Researcher: What surface does this nanobody cover on its target, a helix-hairpin-helix DNA-binding motif class 1 domain-containing protein from Nitrospirota?

The target sequence is: MVAGAGETPAGVGRNMLLDINRAEISRLKSLTGIGEHYAKKIVEGRPYHHREELLTKEILPEYIYGRIMDRLMASQS

The starting nanobody is: QVQLVETGGGLVQTGGSLRLSCKASGRTDNIVAMGWFRQAPGKERDFVAKIGFLFGLTTYADSVKGRFTISRDNASNMVYLLMNNLKPEDTAVYYCAAEALIDPDDPSLPPETYWGQGTQVTVSS

Computed backbone of the complex, before any changes:
């Protein structure tokens, strides 16, 4: 399945995705363009129902989100 | 390396409308967003609106939400600010701004910001 906004890309399993609701700050900082500031903003904006809320809640700029969105998921629990 | 030219400023009565235009030229390949700021005399330059180039995400200052609309022509590096229901408080020099990646392979570097020379908007009572 080819990902649009809010979908997991084809060929990427859930175990390889980074969960924006649960990941620790150190894990978030492994993402391209995510330093301490953005990692803290991600944690402070929890919970997320969909990964695209990183844009709609103004957590990340477009150009960073576009680079990393395929590696993200938002757990539903 | 990026030049920004604003047009469309002028004198308008309260309640009126204006549309500002901004054209980017030069090395525009790495532009990731464009927007508008404004500066009234003796005041700091304040954010007005921004549009992202990847998904078209728009952001507005609270003072202009519902009255101003930022848009972009995808076929060109033109960005517009439609200003409706203008008030005397909107009087300012309006500056176009562009954010461009320094290195597209390292987006952790903060983008560089380029500024236009500004266009005067005066709203009379």
């Amino acid at each position: 399945m080819v990902a649009g906004a809010g979908e997991t890309p084809a060929g990427v399993g859930r175990n390889m995705l980074l969960d924006i609701n649960r990941a620790e700050i150190s894990r978030l900082k492994s993402l391209t363009g995510i330093g301490e500031h953005y990692a803290k903003k991600i944690v402070e904006g929890r919970p997320y129902h969909h990964r695209e809320e990183l844009l709609t809640k103004e957590i990340l700029p477009e150009y960073i989100y576009g680079r990393i969105m395929d590696r993200l998921m938002a757990s539903q629990s | 390396q990026v030049q920004l030219v604003e047009t469309g400023g002028g004198l308008v009565q309260t309640g009126g409308s204006l549309r500002l235009s901004c054209k980017a030229s030069g090395r525009t390949d790495n532009i990731v967003a464009m927007g508008w700021f404004r500066q009234a005399p003796g005041k700091e330059r304040d954010f007005v609106a921004k549009i992202g180039f990847l998904f078209g995400l728009t952001t507005y200052a609270d003072s202009v939400k519902g009255r101003f609309t930022i848009s972009r022509d995808n076929a060109s590096n033109m960005v517009y600010l439609l200003m409706n229901n203008l008030k005397p408080e909107d009087t300012a020099v309006y500056y176009c701004a562009a954010e461009a990646l320094i290195d597209p392979d390292d987006p952790s570097l903060p983008p560089e910001t380029y500024w236009g020379q500004g266009t005067q908007v005066t709203v009379s009572s």

Modeller: It covers a mostly helical patch around target E62, Y63 and R67, plus a loop at T32. Numbering runs sequentially along each chain, without an antibody scheme. All structures and binding effects here are computed, not measured. Each mutant is compared with the template, the best design so far.

Researcher: What does V32A/F55H/P111W do to the binder?

Modeller: It is a far poorer predicted binder, with no reliable pose. In the template, V32 in CDR1 and P111 in CDR3 rest against target Y63, while F55 in CDR2 lies on target L55, E62, Y65 and G66. Both packing sites are altered, so the cause is unclear.

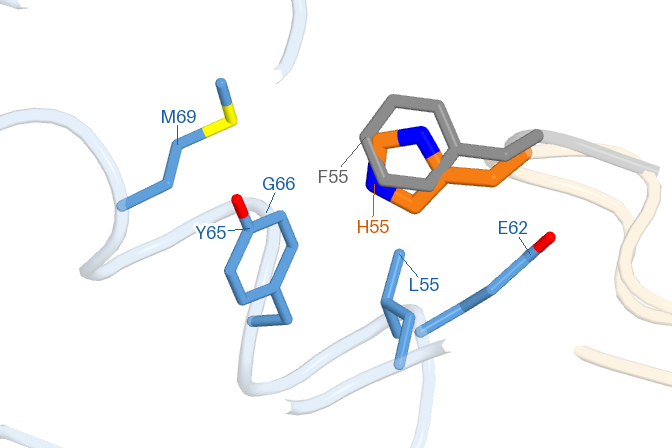
F55H overlaid on the template pose near target L55, E62 and Y65, with the old side chain gray, the new orange and target residues blue. Each close-up shows one of several predicted models, with close polar atoms joined by dashes; a bond that most other predictions lack is treated as absent in the text.

Researcher: And G56A/L57H/S108L?

Modeller: This scores above the template and replaces it. In CDR2, A56 and H57 keep their backbone hydrogen bonds to target E62. H57 packs like the leucine but adds a hydrogen bond to target E58, as does binder T59. In CDR3, L108 rests on target G33, which serine only grazed. Binder F55 trades target L55 for M69, and binder P107 trades Y63 for G33. No single change can be credited.

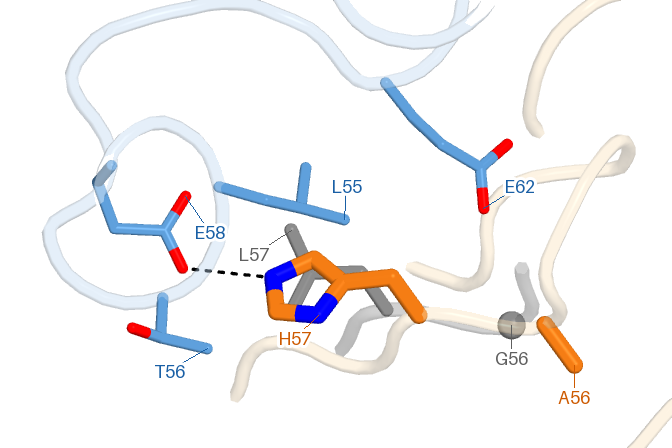
L57H and G56A beside target L55, E58 and E62.

Researcher: How does G52R/L54I/A56T fare?

Modeller: It is predicted to diminish binding sharply, and no pose is trustworthy. Template G52 only brushes target E62, while L54 and A56 bond to it through their backbones. Bulkier or branched side chains may distort this CDR2 turn.

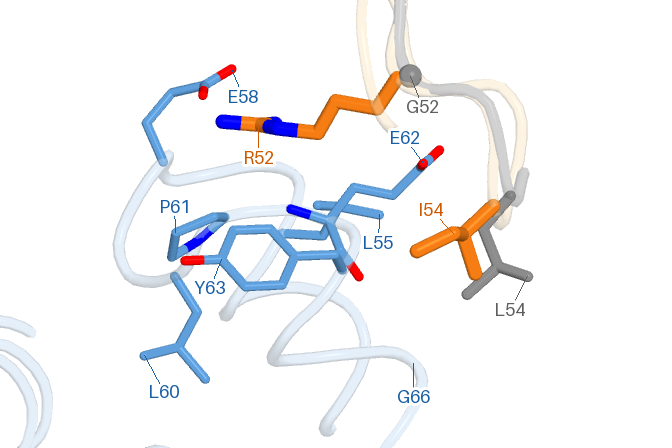
L54I and G52R overlaid on the template pose near target E62, Y63 and G66.

Researcher: What about V32L/L54H/P104Y?

Modeller: It scores far below the template, without a dependable pose. Previously V32 touched target Y63, L54 packed against target E62 and G66, and the P104 backbone bonded to target R67. Any of these could be disturbed.

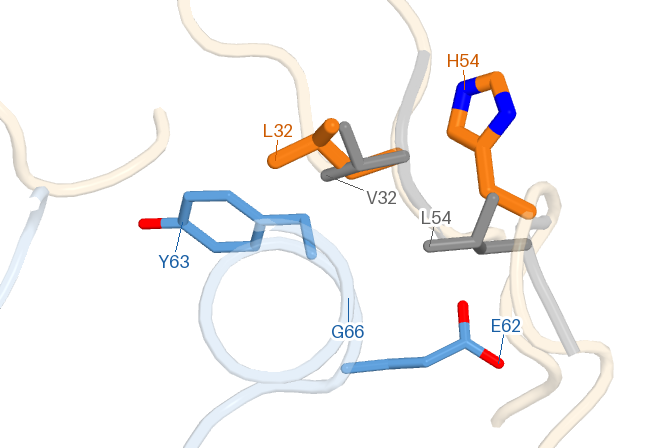
L54H and V32L overlaid on the template pose near target E62, Y63 and G66.

Researcher: What happens with G52S/F55M/L108I?

Modeller: These changes are predicted to be very harmful, leaving the placement uncertain. Methionine is hydrophobic but lacks the flat ring that F55 lays across target Y65, G66 and M69. The loss of G52, or branching at 108 beside target G33, could also matter.

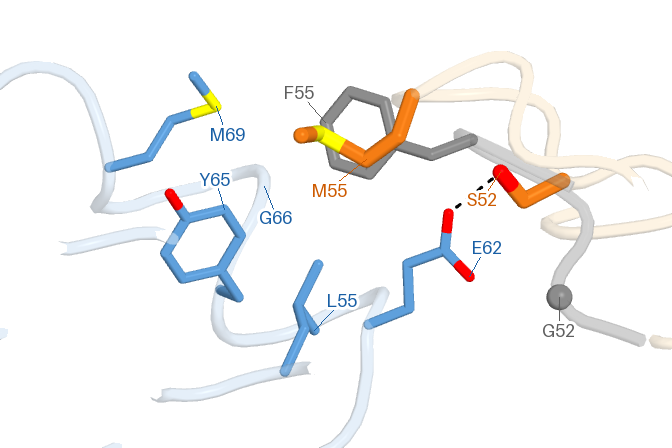
F55M and G52S near target E62, Y65, G66 and M69.

Researcher: And T58A/E99A/P111V?

Modeller: This is a far better predicted binder and becomes the template. Binder positions 58 and 99 have no stable target contact before or after, and V111 meets target Y63 as proline did. Nearby, binder L109 gains packing on target T32 and G33. Binder P107 swaps packing on G33 and R67 for a backbone-to-backbone hydrogen bond with G33, and H57 loses its bond to target E58. CDR3 may settle differently, though the contacts do not say which change is responsible.

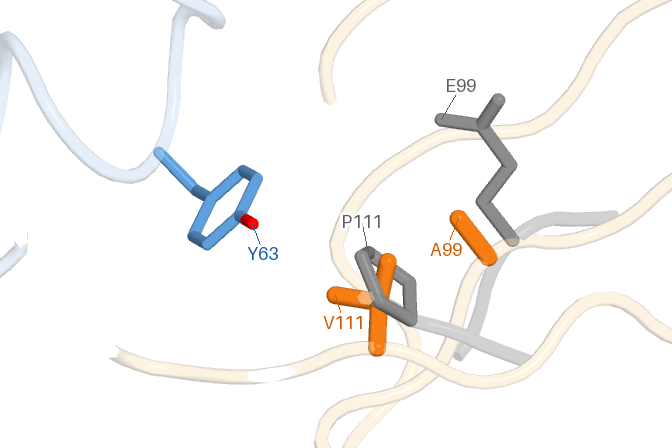
P111V and E99A with target Y63.

Researcher: What does L54Q/F55R/L101E do?

Modeller: It scores far below the template and yields no credible pose. L54 and F55 covered target G66, and L101 leaned on target Y63. Polar or charged replacements probably suit those packing sites badly.

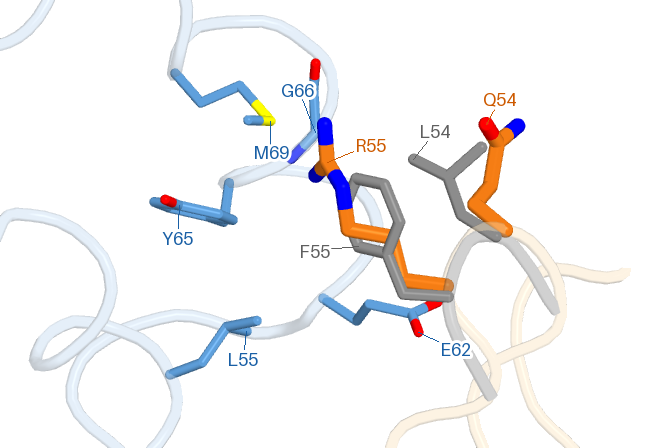
F55R and L54Q overlaid on the template pose near target E62, Y65, G66 and M69.

Researcher: How about G52K/L54Y/T59I?

Modeller: It is predicted to diminish binding greatly, and the pose is unresolved. Lysine at 52 could in principle pair with target E62, but the turn may lack room. The mutant also replaces L54, against target G66, and T59, against target E58.

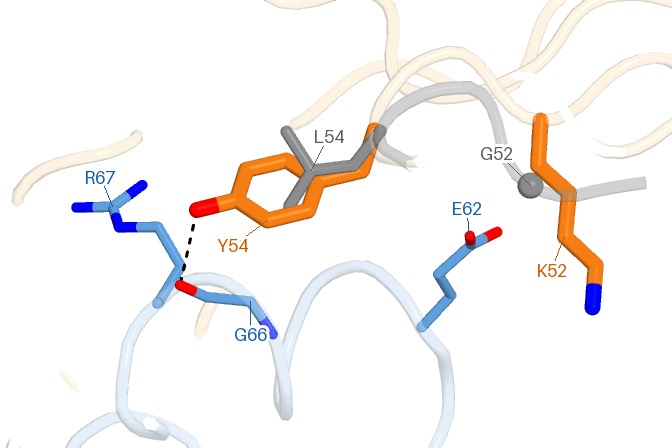
L54Y and G52K near target E62, G66 and R67.

Researcher: And H57R/T59V/L109K?

Modeller: That is a much poorer predicted binder, with no settled pose. H57 lay against target L55 and E62, and T59 against target E58. L109 packed among target T32, G33, Y63 and R67, where lysine might bury a charge near the arginine.

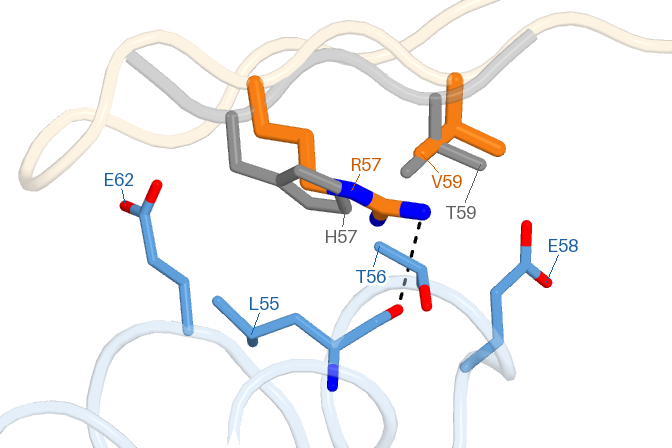
H57R and T59V near target L55, E58 and E62.

Researcher: What follows from V32I/F55N/P104G?

Modeller: They are predicted to be strongly harmful, and the pose is unreliable. Asparagine offers less nonpolar surface than F55 for target Y65 and M69. Glycine may loosen the backbone that bonded to target R67, while isoleucine adds bulk beside target Y63.

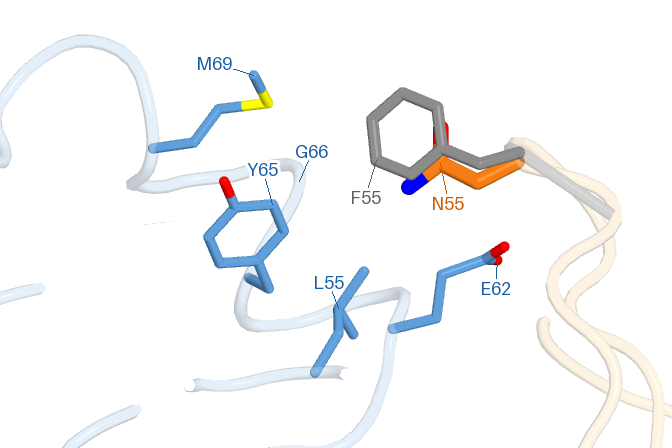
F55N overlaid on the template pose near target E62, Y65, G66 and M69.

Researcher: How does F55S/L108E/L109W compare?

Modeller: It scores far below the template, with no convincing placement. Serine removes the ring over target G66, and tryptophan may overfill the L109 site between target T32 and Y63. L108 only skimmed target G33 to G35, so its contacts explain little.

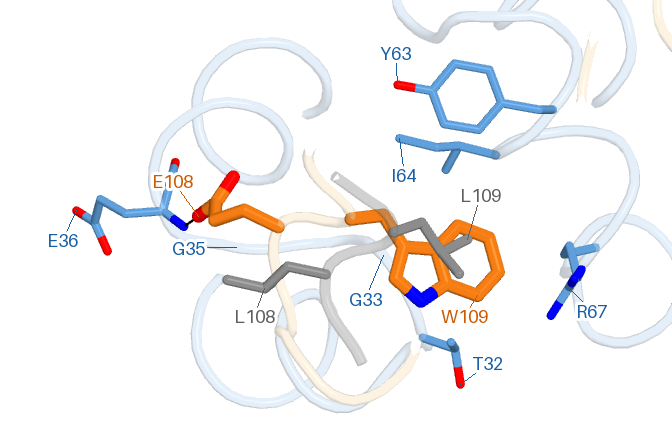
L109W and L108E near target T32, G33, Y63 and R67.

Researcher: What about I102P/D106S/P107K?

Modeller: This is predicted to boost binding and is carried forward as the template. K107 keeps the backbone bond to target G33 and adds hydrogen bonds to the backbones of target K29 and L31. Lysine's amino group suits the exposed carbonyls at a helix end, which may explain the gain, although it is not isolated. S106 newly grazes target T32, and position 102 still has no stable contact.

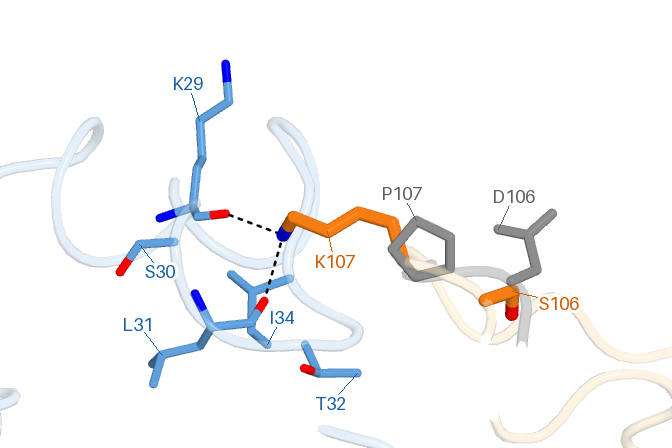
P107K and D106S beside target K29, L31 and T32.

Researcher: And F55R/H57V/T59N?

Modeller: It is a far poorer predicted binder, lacking a reliable pose. Arginine might seem suited to acidic target E62, but F55 bonded to it through the backbone and used its ring for packing. The contacts of H57 with target L55 and T59 with target E58 may also suffer.

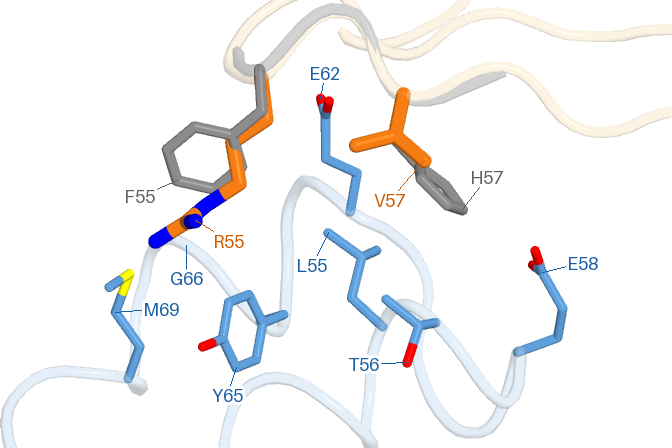
F55R and H57V overlaid on the template pose near target L55, E62, Y65 and M69.

Researcher: What does L54K/P104W/V111Y do?

Modeller: It is predicted to diminish binding greatly, though a pose persists. K54 keeps the backbone bond to target E62 and packing on G66, but stops packing on E62. W104 loses the backbone bond to target R67 and only grazes it, while Y111 still meets target Y63. A new salt bridge from binder D105 to R67 apparently does not compensate.

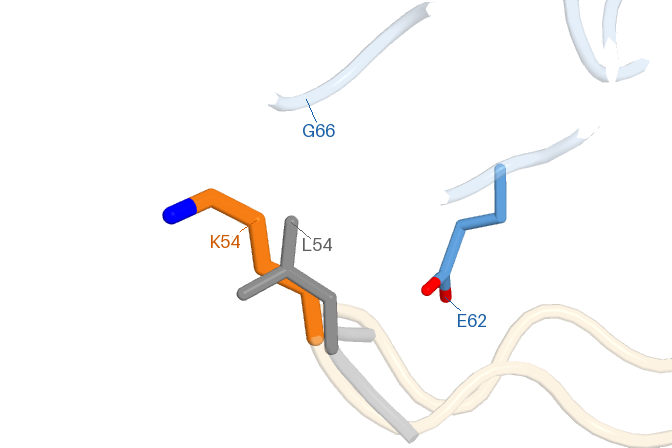
L54K beside target E62 and G66.

Researcher: How does P102L/K107P/L108Y fare?

Modeller: It scores below the template. Proline at 107 retains the backbone bond to target G33 but loses those to K29 and L31, consistent with lysine being useful. Position 102 stays out of contact, Y108 only grazes G33 much as leucine did, and binder L109 gains packing on target I64.

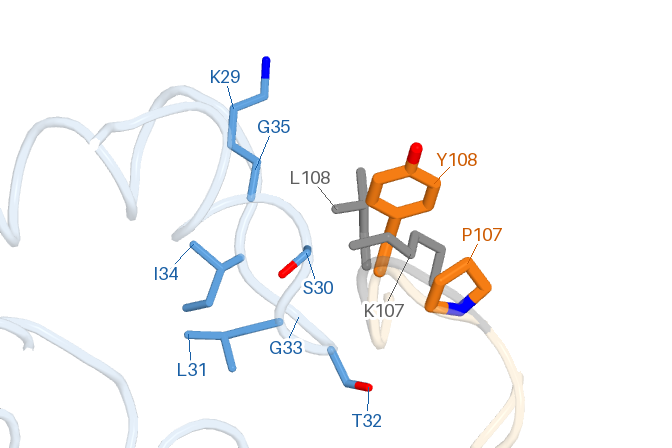
K107P and L108Y near target K29, L31 and G33.

Researcher: And F55Y/T59I/L109I?

Modeller: These are predicted to be very harmful, with no dependable pose. Tyrosine adds a hydroxyl to the ring near target Y65 and M69. Isoleucine replaces polar T59 beside target E58 and reshapes the L109 contact with target Y63. Even modest changes may spoil the fit.

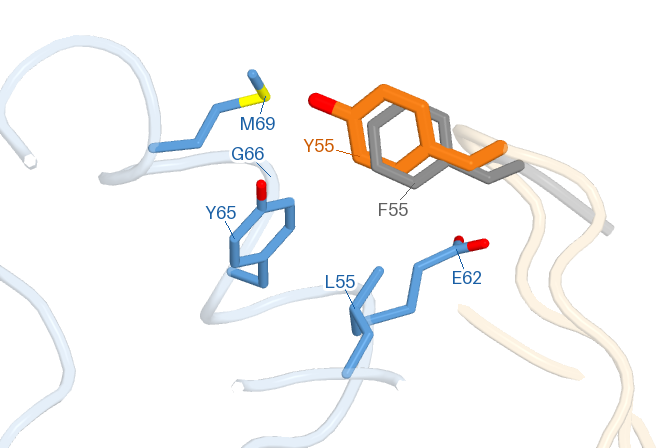
F55Y near target E62, Y65, G66 and M69.

Researcher: Which design is best overall?

Modeller: The one combining G56A/L57H/S108L, T58A/E99A/P111V and I102P/D106S/P107K. It is a far better predicted binder than the start, with a confidently modelled interface.

Its sequence is: QVQLVETGGGLVQTGGSLRLSCKASGRTDNIVAMGWFRQAPGKERDFVAKIGFLFAHATYADSVKGRFTISRDNASNMVYLLMNNLKPEDTAVYYCAAAALPDPDSKLLPVETYWGQGTQVTVSS

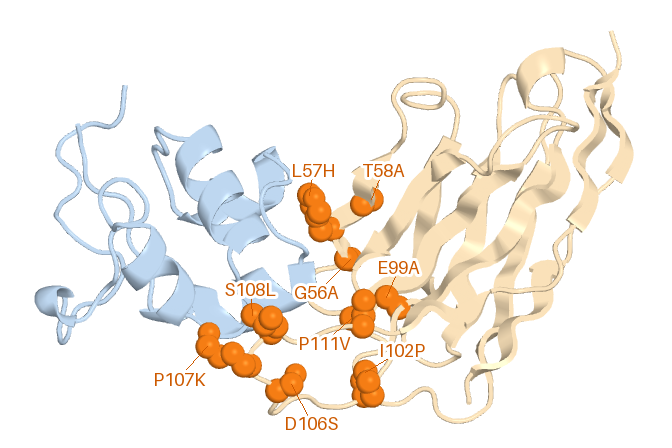
The whole final complex, with the target pale blue, the binder pale orange and side chains that differ from the start as orange spheres.

Researcher: What does this target want from a binder?

Modeller: The predictions favor a CDR2 turn whose backbone, from binder 53 to 57, hydrogen bonds to target E62, with L54 and F55 covering G66 and H57 against target L55. Target Y63 takes compact nonpolar side chains, binder V32, L101, L109 and V111. Binder P104 offers a backbone bond to target R67, and K107 reaches the backbone of target K29, L31 and G33.

They disfavor replacing binder V32, G52, L54, F55, T59, P104 or L109, or putting a large aromatic at 111. Every mutant doing so scores far below its template, although each carries several changes, so these preferences remain inferences.